The patch of target that this antibody covered was mostly loop, with a few short strands and helical turns around it. A glycine-rich loop with an isoleucine at its middle lay on one side, and on the other was a polar stretch of serines, a lysine and a pair of arginines. The target was a putative HTH-type transcriptional regulator from Eubacteriales, possibly just one domain of it, and the binder was an antibody Fv.

The target sequence: MDVEIKIDKNIETTKIVIYTKEMTDDISDLACKLSSNPSTIIMGFKDEKVFLLNRDDIFRFYTENNKIFASCLNENFKVKYRLYELEENLNGTSFIRISNSKIANFNKVSSLDMGISGTISLKFKNGDITFVSRRYVDKIKKYLNL

The starting Fv: VH: EVQLVQSGAEVKKPGASVKVSCKASGYTFTNYYYYWVRQAPGQGLEWIGEIFAEDGETNFNEKFKSRATLTVDTSTSTAYLELSSLRSEDTAVYYCARAGDPGYWGQGTLVTVSS VL: DIQMTQSPSSLSASVGDRVTITCKASQNIYKWLAWFQQKPGKAPKGLIYSASKLVSGVPSRFSGSGSGTDFTLTISSLQPEDFATYYCQQVNIIPFTFGQGTKVEIK

Computed backbone of the complex, before any changes:
């Protein structure tokens, strides 16, 4: 298999093109690995409508009245996943479980503070503040390489 | 205005139990840890334990773990400390506090254990 | 449990004096230390967290420093309202133990 890199200063998004005579399992596996573009659409539900949410725009997931919501910049959407399912599906991403009822997107966190009694607070880039339960502190320290 | 208001003073006999309440107002109750600290007359401060109001998760000083119970009632925004098998050395002012910055403290509850 | 030892146990000072209180932990607590002020008959009030960060609304004459096992609270110019007992507390490992306190008295 020959590899060619073409540099073009006018390209805004790097792309990979595979030229092959036929689709094989090996080519399919390679394409999957190379398409590590996170397909990051999460279906949100509001007012009996379906919204295609970009994962990168979600600040957090949280539980309210036994329902799970995705918090976006100006509005919240119901999602049909349980928190443990979201945690599993988002493993290895910036989404970290921070309590029994919350998952935070650390790409949307502007600051992290430890308060007077050792509690951890997260401030999001939109100004919202949430707290980490002590049960999850070690997980967050590992994520932040602390 | 953020406030933590504790229940009034109590006089108990050895072997009894006491339940101290801590009512929060002026903010969202479930977002915080609440912890309890006691101070015997003329003595320093002693950390008893904490509860996360969101899910009821507790952590204790091992000294109190067998006798102390921490609970929350989210419908009344109230945290509770129950201490059983009271002894004279449990005579102290019991404080509740909300964790965070800024932190807030209740006014204290004097518990007197005497025969 | 982590033992917290404050020094001195008490001191006498005049208004305007620079006051320094130390706190030593029996093991590494990194920066996870808070300082409190308590006046007679009152609940403690937070002053400093994370060893050196000032709690909102606390006067800038209060400052904290240190990391690891050795910590210091400094009042740069003592005021009449600063006569109180001061406590450090480690918040690294449960139970979150307090120092024995330092009483600051008027000379």
């Amino acid at each position: 298999m020959d590899v060619e890199i073409k540099i073009d200063k006018n390209i805004e998004t790097t792309k990979i093109v595979i030229y092959t005579k036929e689709m094989t399992d090996d080519i399919s596996d390679l394409a999957c690995k190379l398409s590590s573009n996170p397909s990051t659409i999460i279906m949100g539900f509001k007012d009996e409508k379906v919204f295609l949410l970009n994962r990168d725009d979600i600040f957090r997931f949280y539980t309210e009245n036994n329902k799970i919501f995705a918090s976006c910049l100006n509005e919240n959407f119901k999602v049909k996943y349980r928190l443990y399912e979201l945690e599993e599906n988002l493993n290895g991403t910036s989404f970290i479980r921070i309590s029994n009822s919350k998952i935070a997107n650390f790409n949307k966190v502007s600051s992290l503070d430890m308060g007077i009694s050792g509690t951890i607070s997260l401030k999001f880039k939109n100004g919202d503040i949430t707290f980490v339960s002590r049960r999850y502190v070690d997980k967050i320290k590992k994520y932040l390489n602390l | 205005e953020v406030q933590l208001v504790q229940s009034g003073a109590e006089v108990k006999k050895p072997g009894a139990s006491v339940k101290v309440s801590c009512k929060a107002s002026g903010y969202t109750f479930t977002n915080y840890y609440y912890y309890w600290v006691r101070q015997a007359p003329g003595q320093g401060l002693e950390w008893i334990g904490e509860i996360f109001a969101e899910d009821g998760e507790t952590n204790f000083n091992e000294k109190f773990k067998s006798r102390a119970t921490l609970t929350v009632d989210t419908s009344t925004s109230t945290a509770y400390l129950e201490l059983s098998s009271l002894r004279s050395e449990d005579t102290a002012v019991y404080y509740c506090a909300r964790a965070g910055d800024p932190g807030y403290w209740g006014q204290g509850t004097l518990v007197t254990v005497s025969s | 449990d982590i033992q917290m030892t404050q020094s001195p146990s008490s001191l006498s000072a005049s208004v305007g004096d620079r006051v320094t209180i130390t706190c030593k932990a029996s093991q590494n607590i990194y920066k996870w230390l808070a300082w409190f002020q308590q006046k007679p008959g009152k609940a403690p009030k937070g002053l400093i967290y994370s060893a050196s960060k000032l709690v909102s609304g606390v006067p800038s004459r209060f400052s904290g420093s240190g990391s690891g096992t050795d910590f210091t609270l400094t009042i740069s110019s003592l005021q009449p309202e600063d006569f109180a007992t001061y406590y450090c507390q480690q918040v690294n490992i449960i139970p979150f133990t307090f120092g024995q306190g330092t009483k600051v008295e008027i000379k």

Residues are numbered sequentially along each chain, rather than by an antibody scheme. H: and L: mark the binder's heavy and light chains, and residues without a prefix belong to the target. All structures and outcomes here were computed, not measured, and reflect a prediction model's view of each interface.

At the start, the heavy chain's CDR-H2 loop faced Ser99 through Lys102, H:Glu50 formed a salt bridge with Arg134, and the light chain covered much of the loop from Asp113 to Gly118. A script chose the changes, and each variant was built on and compared with the parent sequence, meaning the best design up to that point.

For this binder, H:N31I + H:Y35W + H:D55E was predicted to help binding. In CDR-H1, H:Asn31 had only grazed Lys102 and Phe131, whereas isoleucine settled against Ile129, a natural hydrophobic pairing. Tryptophan at H:35 kept the tyrosine's contact with Ser117. In CDR-H2, the longer H:Glu55 traded the aspartate's hydrogen bond to Asn100 for bonds to Ser99 and Ser101, including the latter's backbone, while H:Glu54 gave up its own bond to Ser101. The gain could not be assigned to any single change, and all three entered the parent sequence.

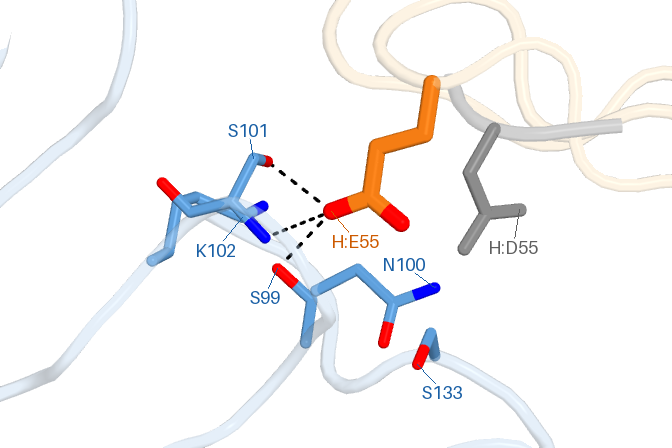
H:D55E beside Ser99, Asn100, Ser101 and Lys102, with the old side chain in gray, the new one in orange and target residues in blue. The close-ups each come from a single predicted structure, whose polar contacts are dashed; the text goes by what most predictions agree on, which may be fewer bonds.

H:D101N, in CDR-H3, was expected to leave affinity for the target intact. The aspartate had made no lasting contact, and asparagine, which can donate a hydrogen bond, formed one with Asp113. That bond brought no clear benefit by itself, so the parent sequence stayed as it was.

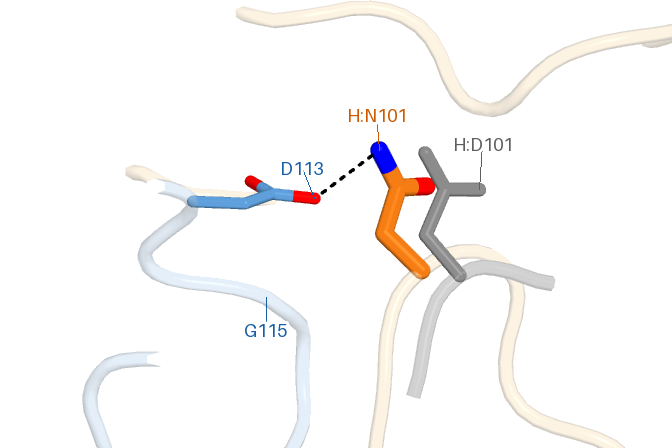
H:D101N with Asp113 and Gly115.

Honestly, the H:E57L mutant looked like a big step backward in the prediction. The glutamate, in CDR-H2, had only brushed Ser133, Arg134 and Arg135, yet with leucine there the model could no longer place the antibody reliably. Such light contacts hardly explained the loss, though an acid near two arginines may have supplied an attraction that leucine could not. H:Glu57 stayed.

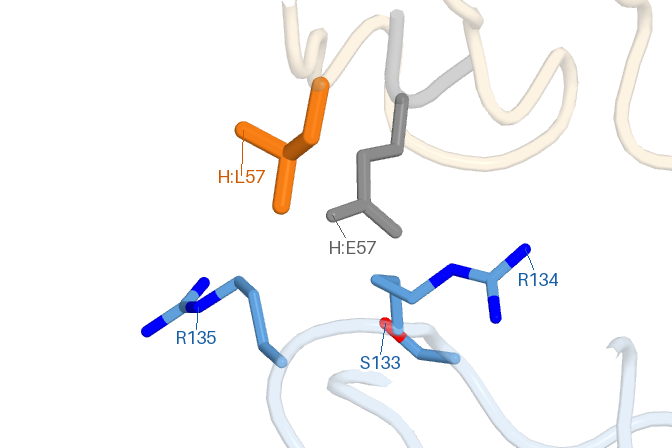
H:E57L with Ser133, Arg134 and Arg135.

H:D101E came out binding-neutral in the model. The extra methylene let the side chain just reach Ile116, where aspartate had had no steady partner, but a carboxylate has little to offer an isoleucine. The change was not kept.

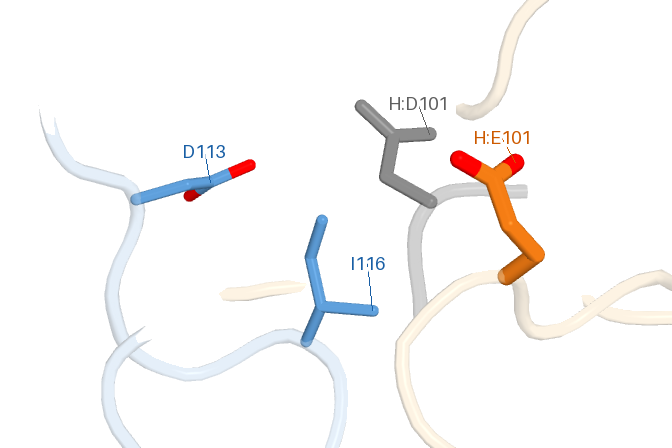
H:D101E with Asp113 and Ile116.

L:I94T, in CDR-L3, was expected to leave affinity about where it was. Isoleucine had rested against Arg134, and the smaller threonine kept only a faint touch. That contact apparently mattered little on its own, and the parent sequence retained isoleucine.

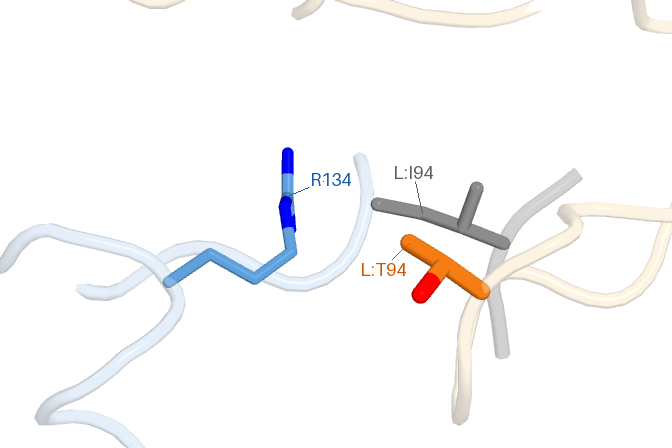
L:I94T with Arg134.

The H:E55S mutant looked like a major setback for predicted binding. Glutamate had been hydrogen bonded to Ser99 and Ser101, and with serine no dependable binding arrangement emerged. Serine can form hydrogen bonds too, but it is uncharged and was probably too short to bridge the gap. The glutamate remained.

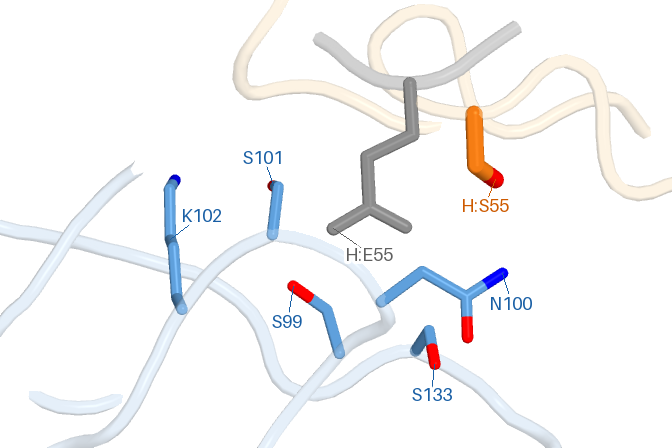
H:E55S with Ser99, Asn100, Ser101 and Lys102.

For this binder, H:E50Y was predicted to hinder binding severely. It replaced the CDR-H2 acid that paired with Arg134, and the model lost its confidence in the complex. Tyrosine removed the charge and added a bulky ring, either of which could have upset the arginine's position. The variant was dropped.

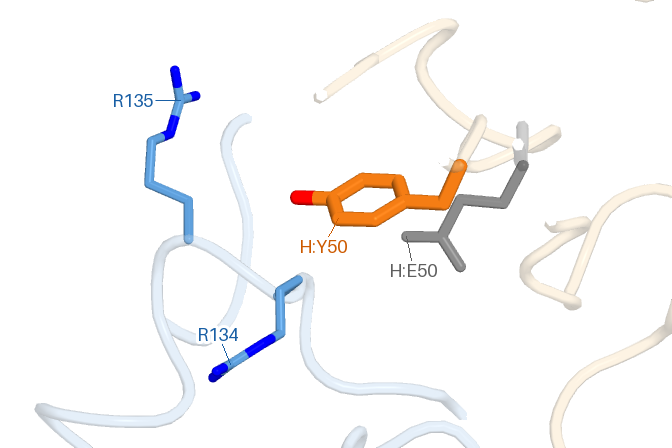
H:E50Y with Arg134 and Arg135.

H:F52E + H:E55H + L:Q89V was expected to lower affinity for the target. H:Phe52 had lain against Phe131 and Ser133, H:Glu55 had held Ser99 and Ser101, and L:Gln89 in CDR-L3 had had no regular partner. The variant's placement was too uncertain to show new contacts. Losing both the aromatic ring and the well-placed acid seemed the likely cause, though the effects could not be separated, and none of the changes was kept.

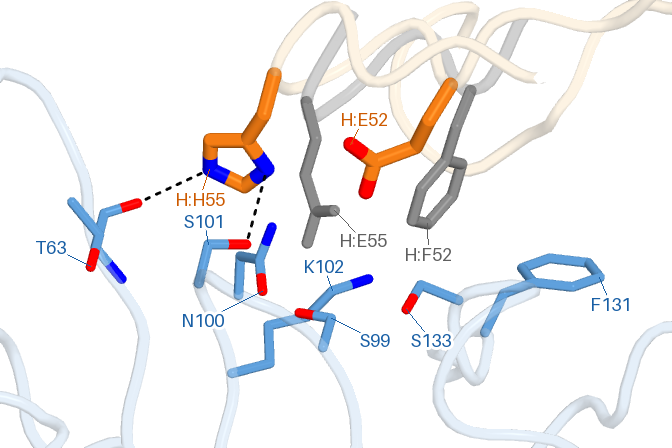
H:F52E + H:E55H with Ser99, Ser101, Lys102, Phe131 and Ser133.

Honestly, the H:G103D mutant looked like an improvement in the model. Glycine at this CDR-H3 position had not engaged the target, while aspartate leaned against Ile116. Nearby, L:Val55 gained contact with the same isoleucine, and L:Tyr49 formed a hydrogen bond to Asp113. An acid is an odd partner for isoleucine, so the benefit may have come from filling space or from shaping CDR-H3 so that the target loop sat more snugly. This became the parent sequence.

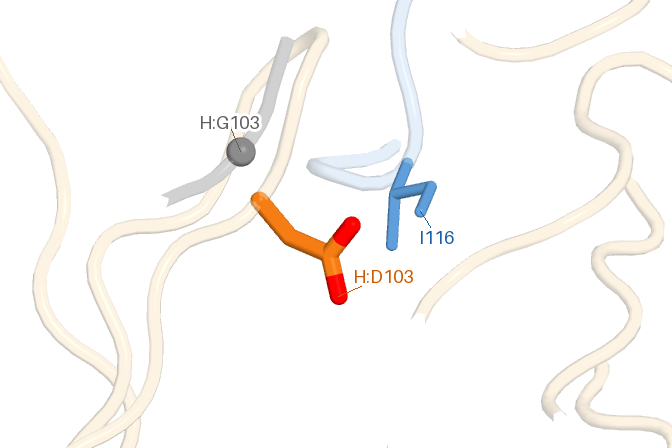
H:G103D with Ile116.

H:F52Y + H:E57W + H:D101E was predicted to hurt binding badly. In the parent sequence, H:Phe52 met Phe131 and Ser133, H:Glu57 skirted the arginines, and H:Asp101 now sat close to the like-charged Asp113. The variant had no trustworthy bound structure. Suspicion fell on the tryptophan, since replacing H:Glu57 with a hydrophobic residue had already been costly, but the combination could not prove it. The parent sequence was unchanged.

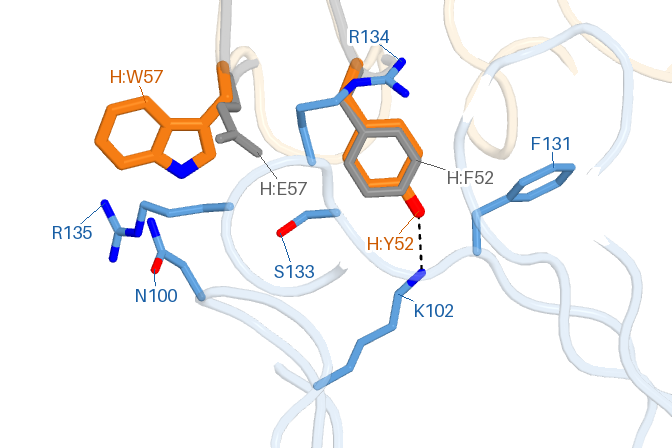
H:F52Y + H:E57W with Lys102, Phe131, Ser133, Arg134 and Arg135.

H:F52Y + H:D101N + L:V91T was expected to raise affinity for the target. Tyrosine preserved the ring contacts with Phe131 and Ser133, and added hydrogen bonds to Lys102 and the Phe131 backbone. H:Asn101 turned the like-charge encounter with Asp113 into a hydrogen bond, and neighboring H:Gly100 made a backbone-to-backbone bond with Ile116. In CDR-L3, threonine touched Gly118 more lightly than valine had. Since H:D101N alone had been neutral in an earlier parent sequence, the gain may have depended on the other changes or on the new setting. All three were carried forward.

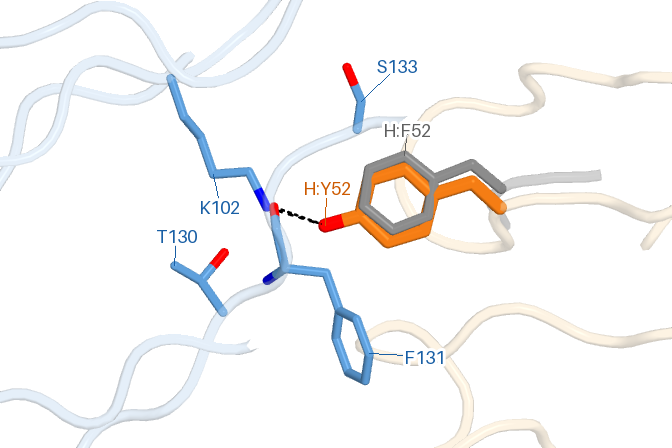
H:F52Y with Lys102, Thr130, Phe131 and Ser133.

The H:Y33H + L:K53T mutant looked like a step forward for predicted binding. H:Tyr33, in CDR-H1, had contacted Thr119, Phe131 and Ser133 and hydrogen bonded to the Arg134 backbone, while histidine kept only Phe131. L:Lys53, in CDR-L2, had already lost its starting salt bridge with Asp113, and threonine found no partner either. H:Ile31 regained its contact with Ile129, perhaps because the smaller ring let the loop settle, but the contacts did not really explain the gain. Both changes joined the parent sequence.

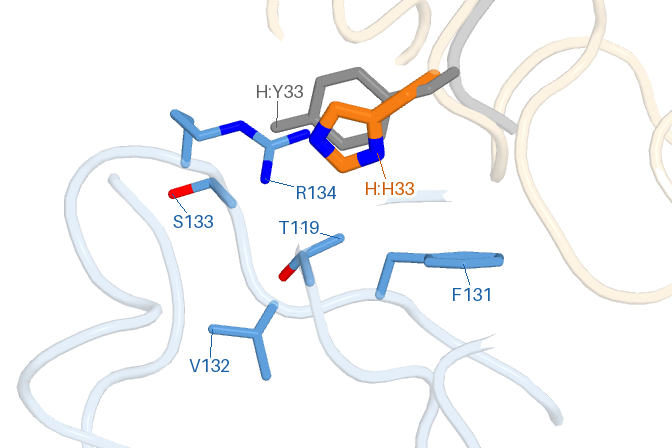
H:Y33H with Thr119, Phe131, Ser133 and Arg134.

For this binder, H:T30S + H:H33Y + H:E55D was predicted to hinder binding greatly. Neither residue at H:30 held on to the target, and the restored tyrosine recovered Thr119 and the bond to the Arg134 backbone. Aspartate at H:55, however, lost the bonds to Ser99 and Ser101 and gained nothing in return. Together with the serine variant, this suggested that reach mattered there, although the tyrosine may have shared the blame. The variant was set aside.

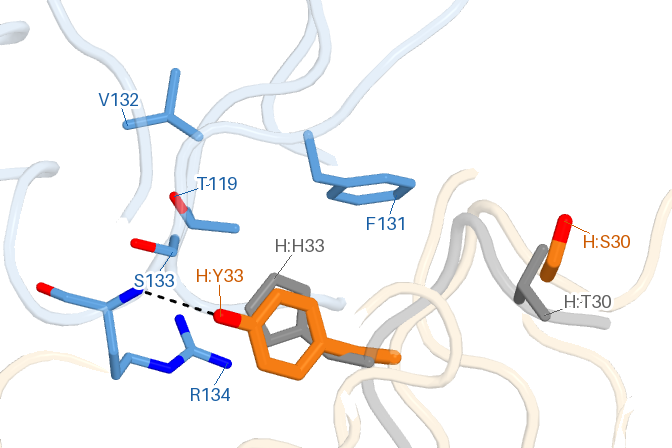
H:T30S + H:H33Y with Thr119, Phe131, Ser133 and Arg134.

L:T91A was expected to make little difference to affinity. Threonine and alanine both just skimmed Gly118, so there was little to lose. Elsewhere, H:Glu57 gained a hydrogen bond to Ser133 and L:Tyr49 loosened against Asp113. Threonine stayed.

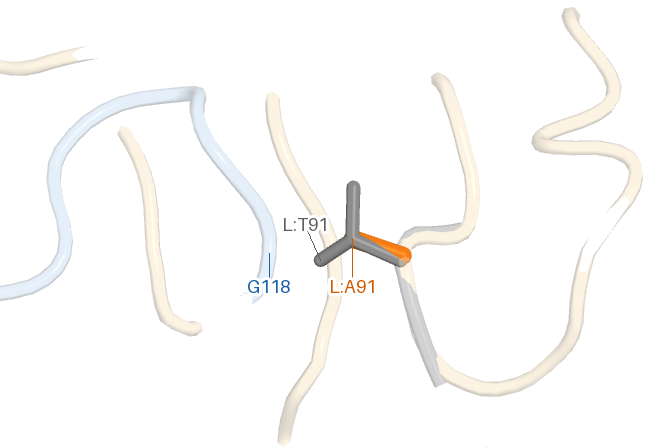
L:T91A with Gly118.

Honestly, the L:Y49L + L:V55R mutant looked like a long step backward in the model. The framework residue L:Tyr49 had lain along Asp113, Met114 and Gly115 and hydrogen bonded to Asp113, whereas leucine made only glancing contact with Asp113 and Ile116. Arginine at L:55, in CDR-L2, still met Ile116, but brought a charge to a hydrophobic spot. The bonds from H:Gly100 and H:Asn101 also disappeared, suggesting that the hold on the whole loop had slackened. Neither change was kept.

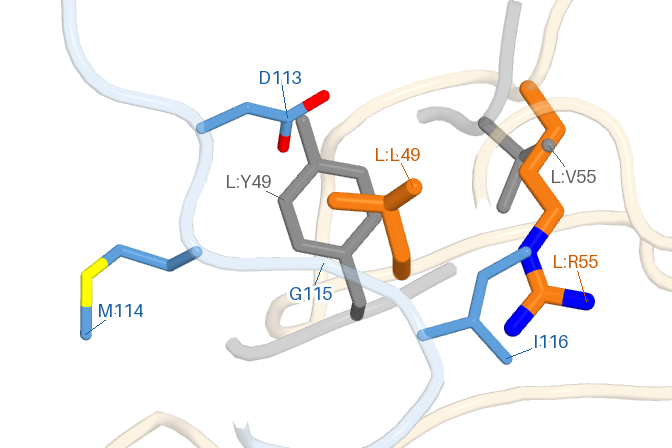
L:Y49L + L:V55R with Asp113, Met114, Gly115 and Ile116.

H:Y32I + H:E54W + L:W32Y was predicted to weaken binding sharply. Isoleucine at H:32 still contacted Phe131, as tyrosine had. Tryptophan at H:54 lay against Lys102 but could not replace the salt bridge. In CDR-L1, the smaller ring at L:32 kept Met114 and Lys141 but no longer reached Leu146. H:Tyr52 also lost its hold on Lys102 and Phe131, bonding to the Arg134 backbone instead. Any of these losses could have contributed, and the parent sequence stood.

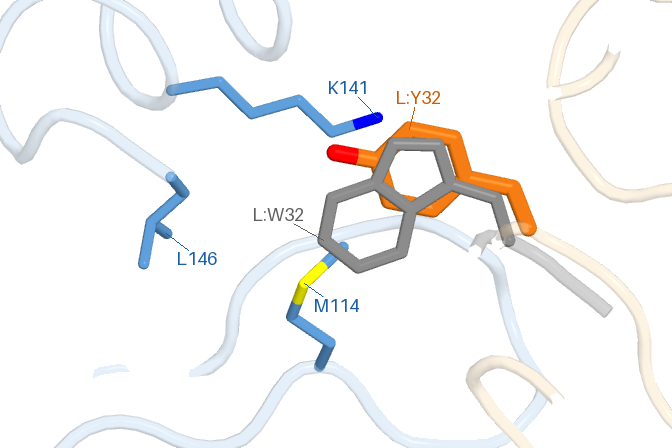
L:W32Y with Met114, Lys141 and Leu146.

L:I94Y + L:F96Y was expected to lower affinity for the target substantially. Both original CDR-L3 residues had pressed against Arg134. L:Tyr94 continued to do so, while L:Tyr96 met Gly118 and hydrogen bonded to the arginine. But Arg134 lost its salt bridge with H:Glu50 and its contact with H:Asn59, so the larger, more polar side chains may have drawn it away from better partners. These changes were discarded.

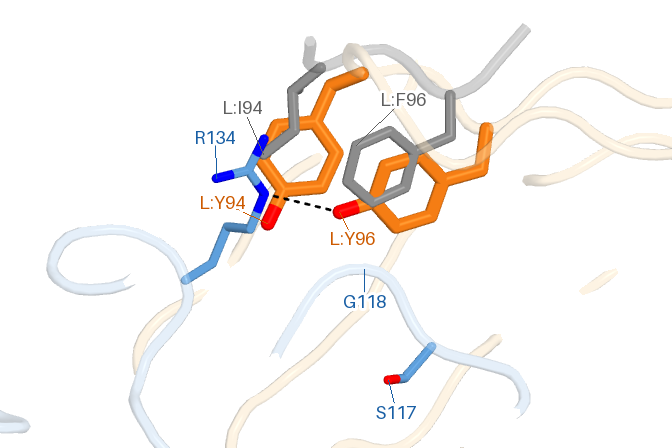
L:I94Y + L:F96Y with Ser117, Gly118 and Arg134.

The best design overall therefore carried H:N31I + H:Y33H + H:Y35W + H:F52Y + H:D55E + H:D101N + H:G103D + L:K53T + L:V91T. It was predicted to bind far better than the starting Fv, and its interface was modelled with confidence.

The final Fv: VH: EVQLVQSGAEVKKPGASVKVSCKASGYTFTIYHYWWVRQAPGQGLEWIGEIYAEEGETNFNEKFKSRATLTVDTSTSTAYLELSSLRSEDTAVYYCARAGNPDYWGQGTLVTVSS VL: DIQMTQSPSSLSASVGDRVTITCKASQNIYKWLAWFQQKPGKAPKGLIYSASTLVSGVPSRFSGSGSGTDFTLTISSLQPEDFATYYCQQTNIIPFTFGQGTKVEIK

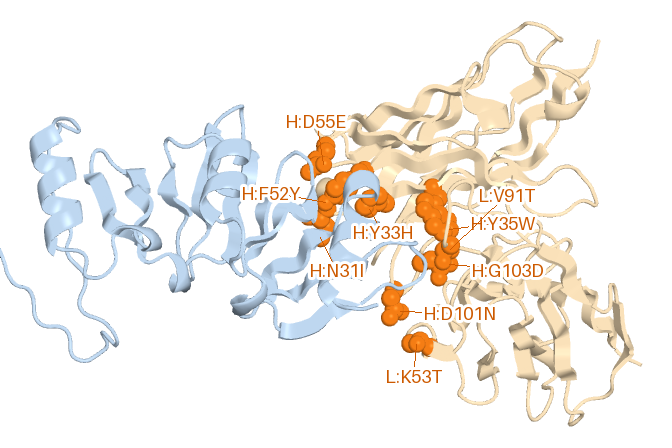
The whole final complex, with the target in pale blue, the binder in pale orange and the side chains that differ from the start as orange spheres.

On this target's polar side, the predictions favored acids in CDR-H2: H:Glu50 for Arg134, H:Glu54 for Lys102, H:Glu57 beside the arginines, and at H:55 a glutamate long enough to reach Ser99 and Ser101. Around Phe131 they favored rings, with tyrosine at H:32, histidine at H:33 and a hydrogen-bonding tyrosine at H:52, and with H:Ile31 next door on Ile129. The loop around Ile116 was best enclosed by H:Trp35, H:Asp103, L:Phe36 and L:Val55, with L:Tyr49 and H:Asn101 bonding to Asp113 and the broad ring of L:Trp32 spanning Met114, Lys141 and Leu146. H:101, L:91 and L:94 each tolerated modest swaps.

The predictions argued against replacing the CDR-H2 acids with hydrophobic residues, shortening H:55, or crowding Arg134 at the expense of its salt bridge. Combinations that shrank L:Tyr49 or L:Trp32 also fared poorly. A new hydrogen bond was no guarantee of a predicted gain, least of all when it came at the cost of an existing charge pair.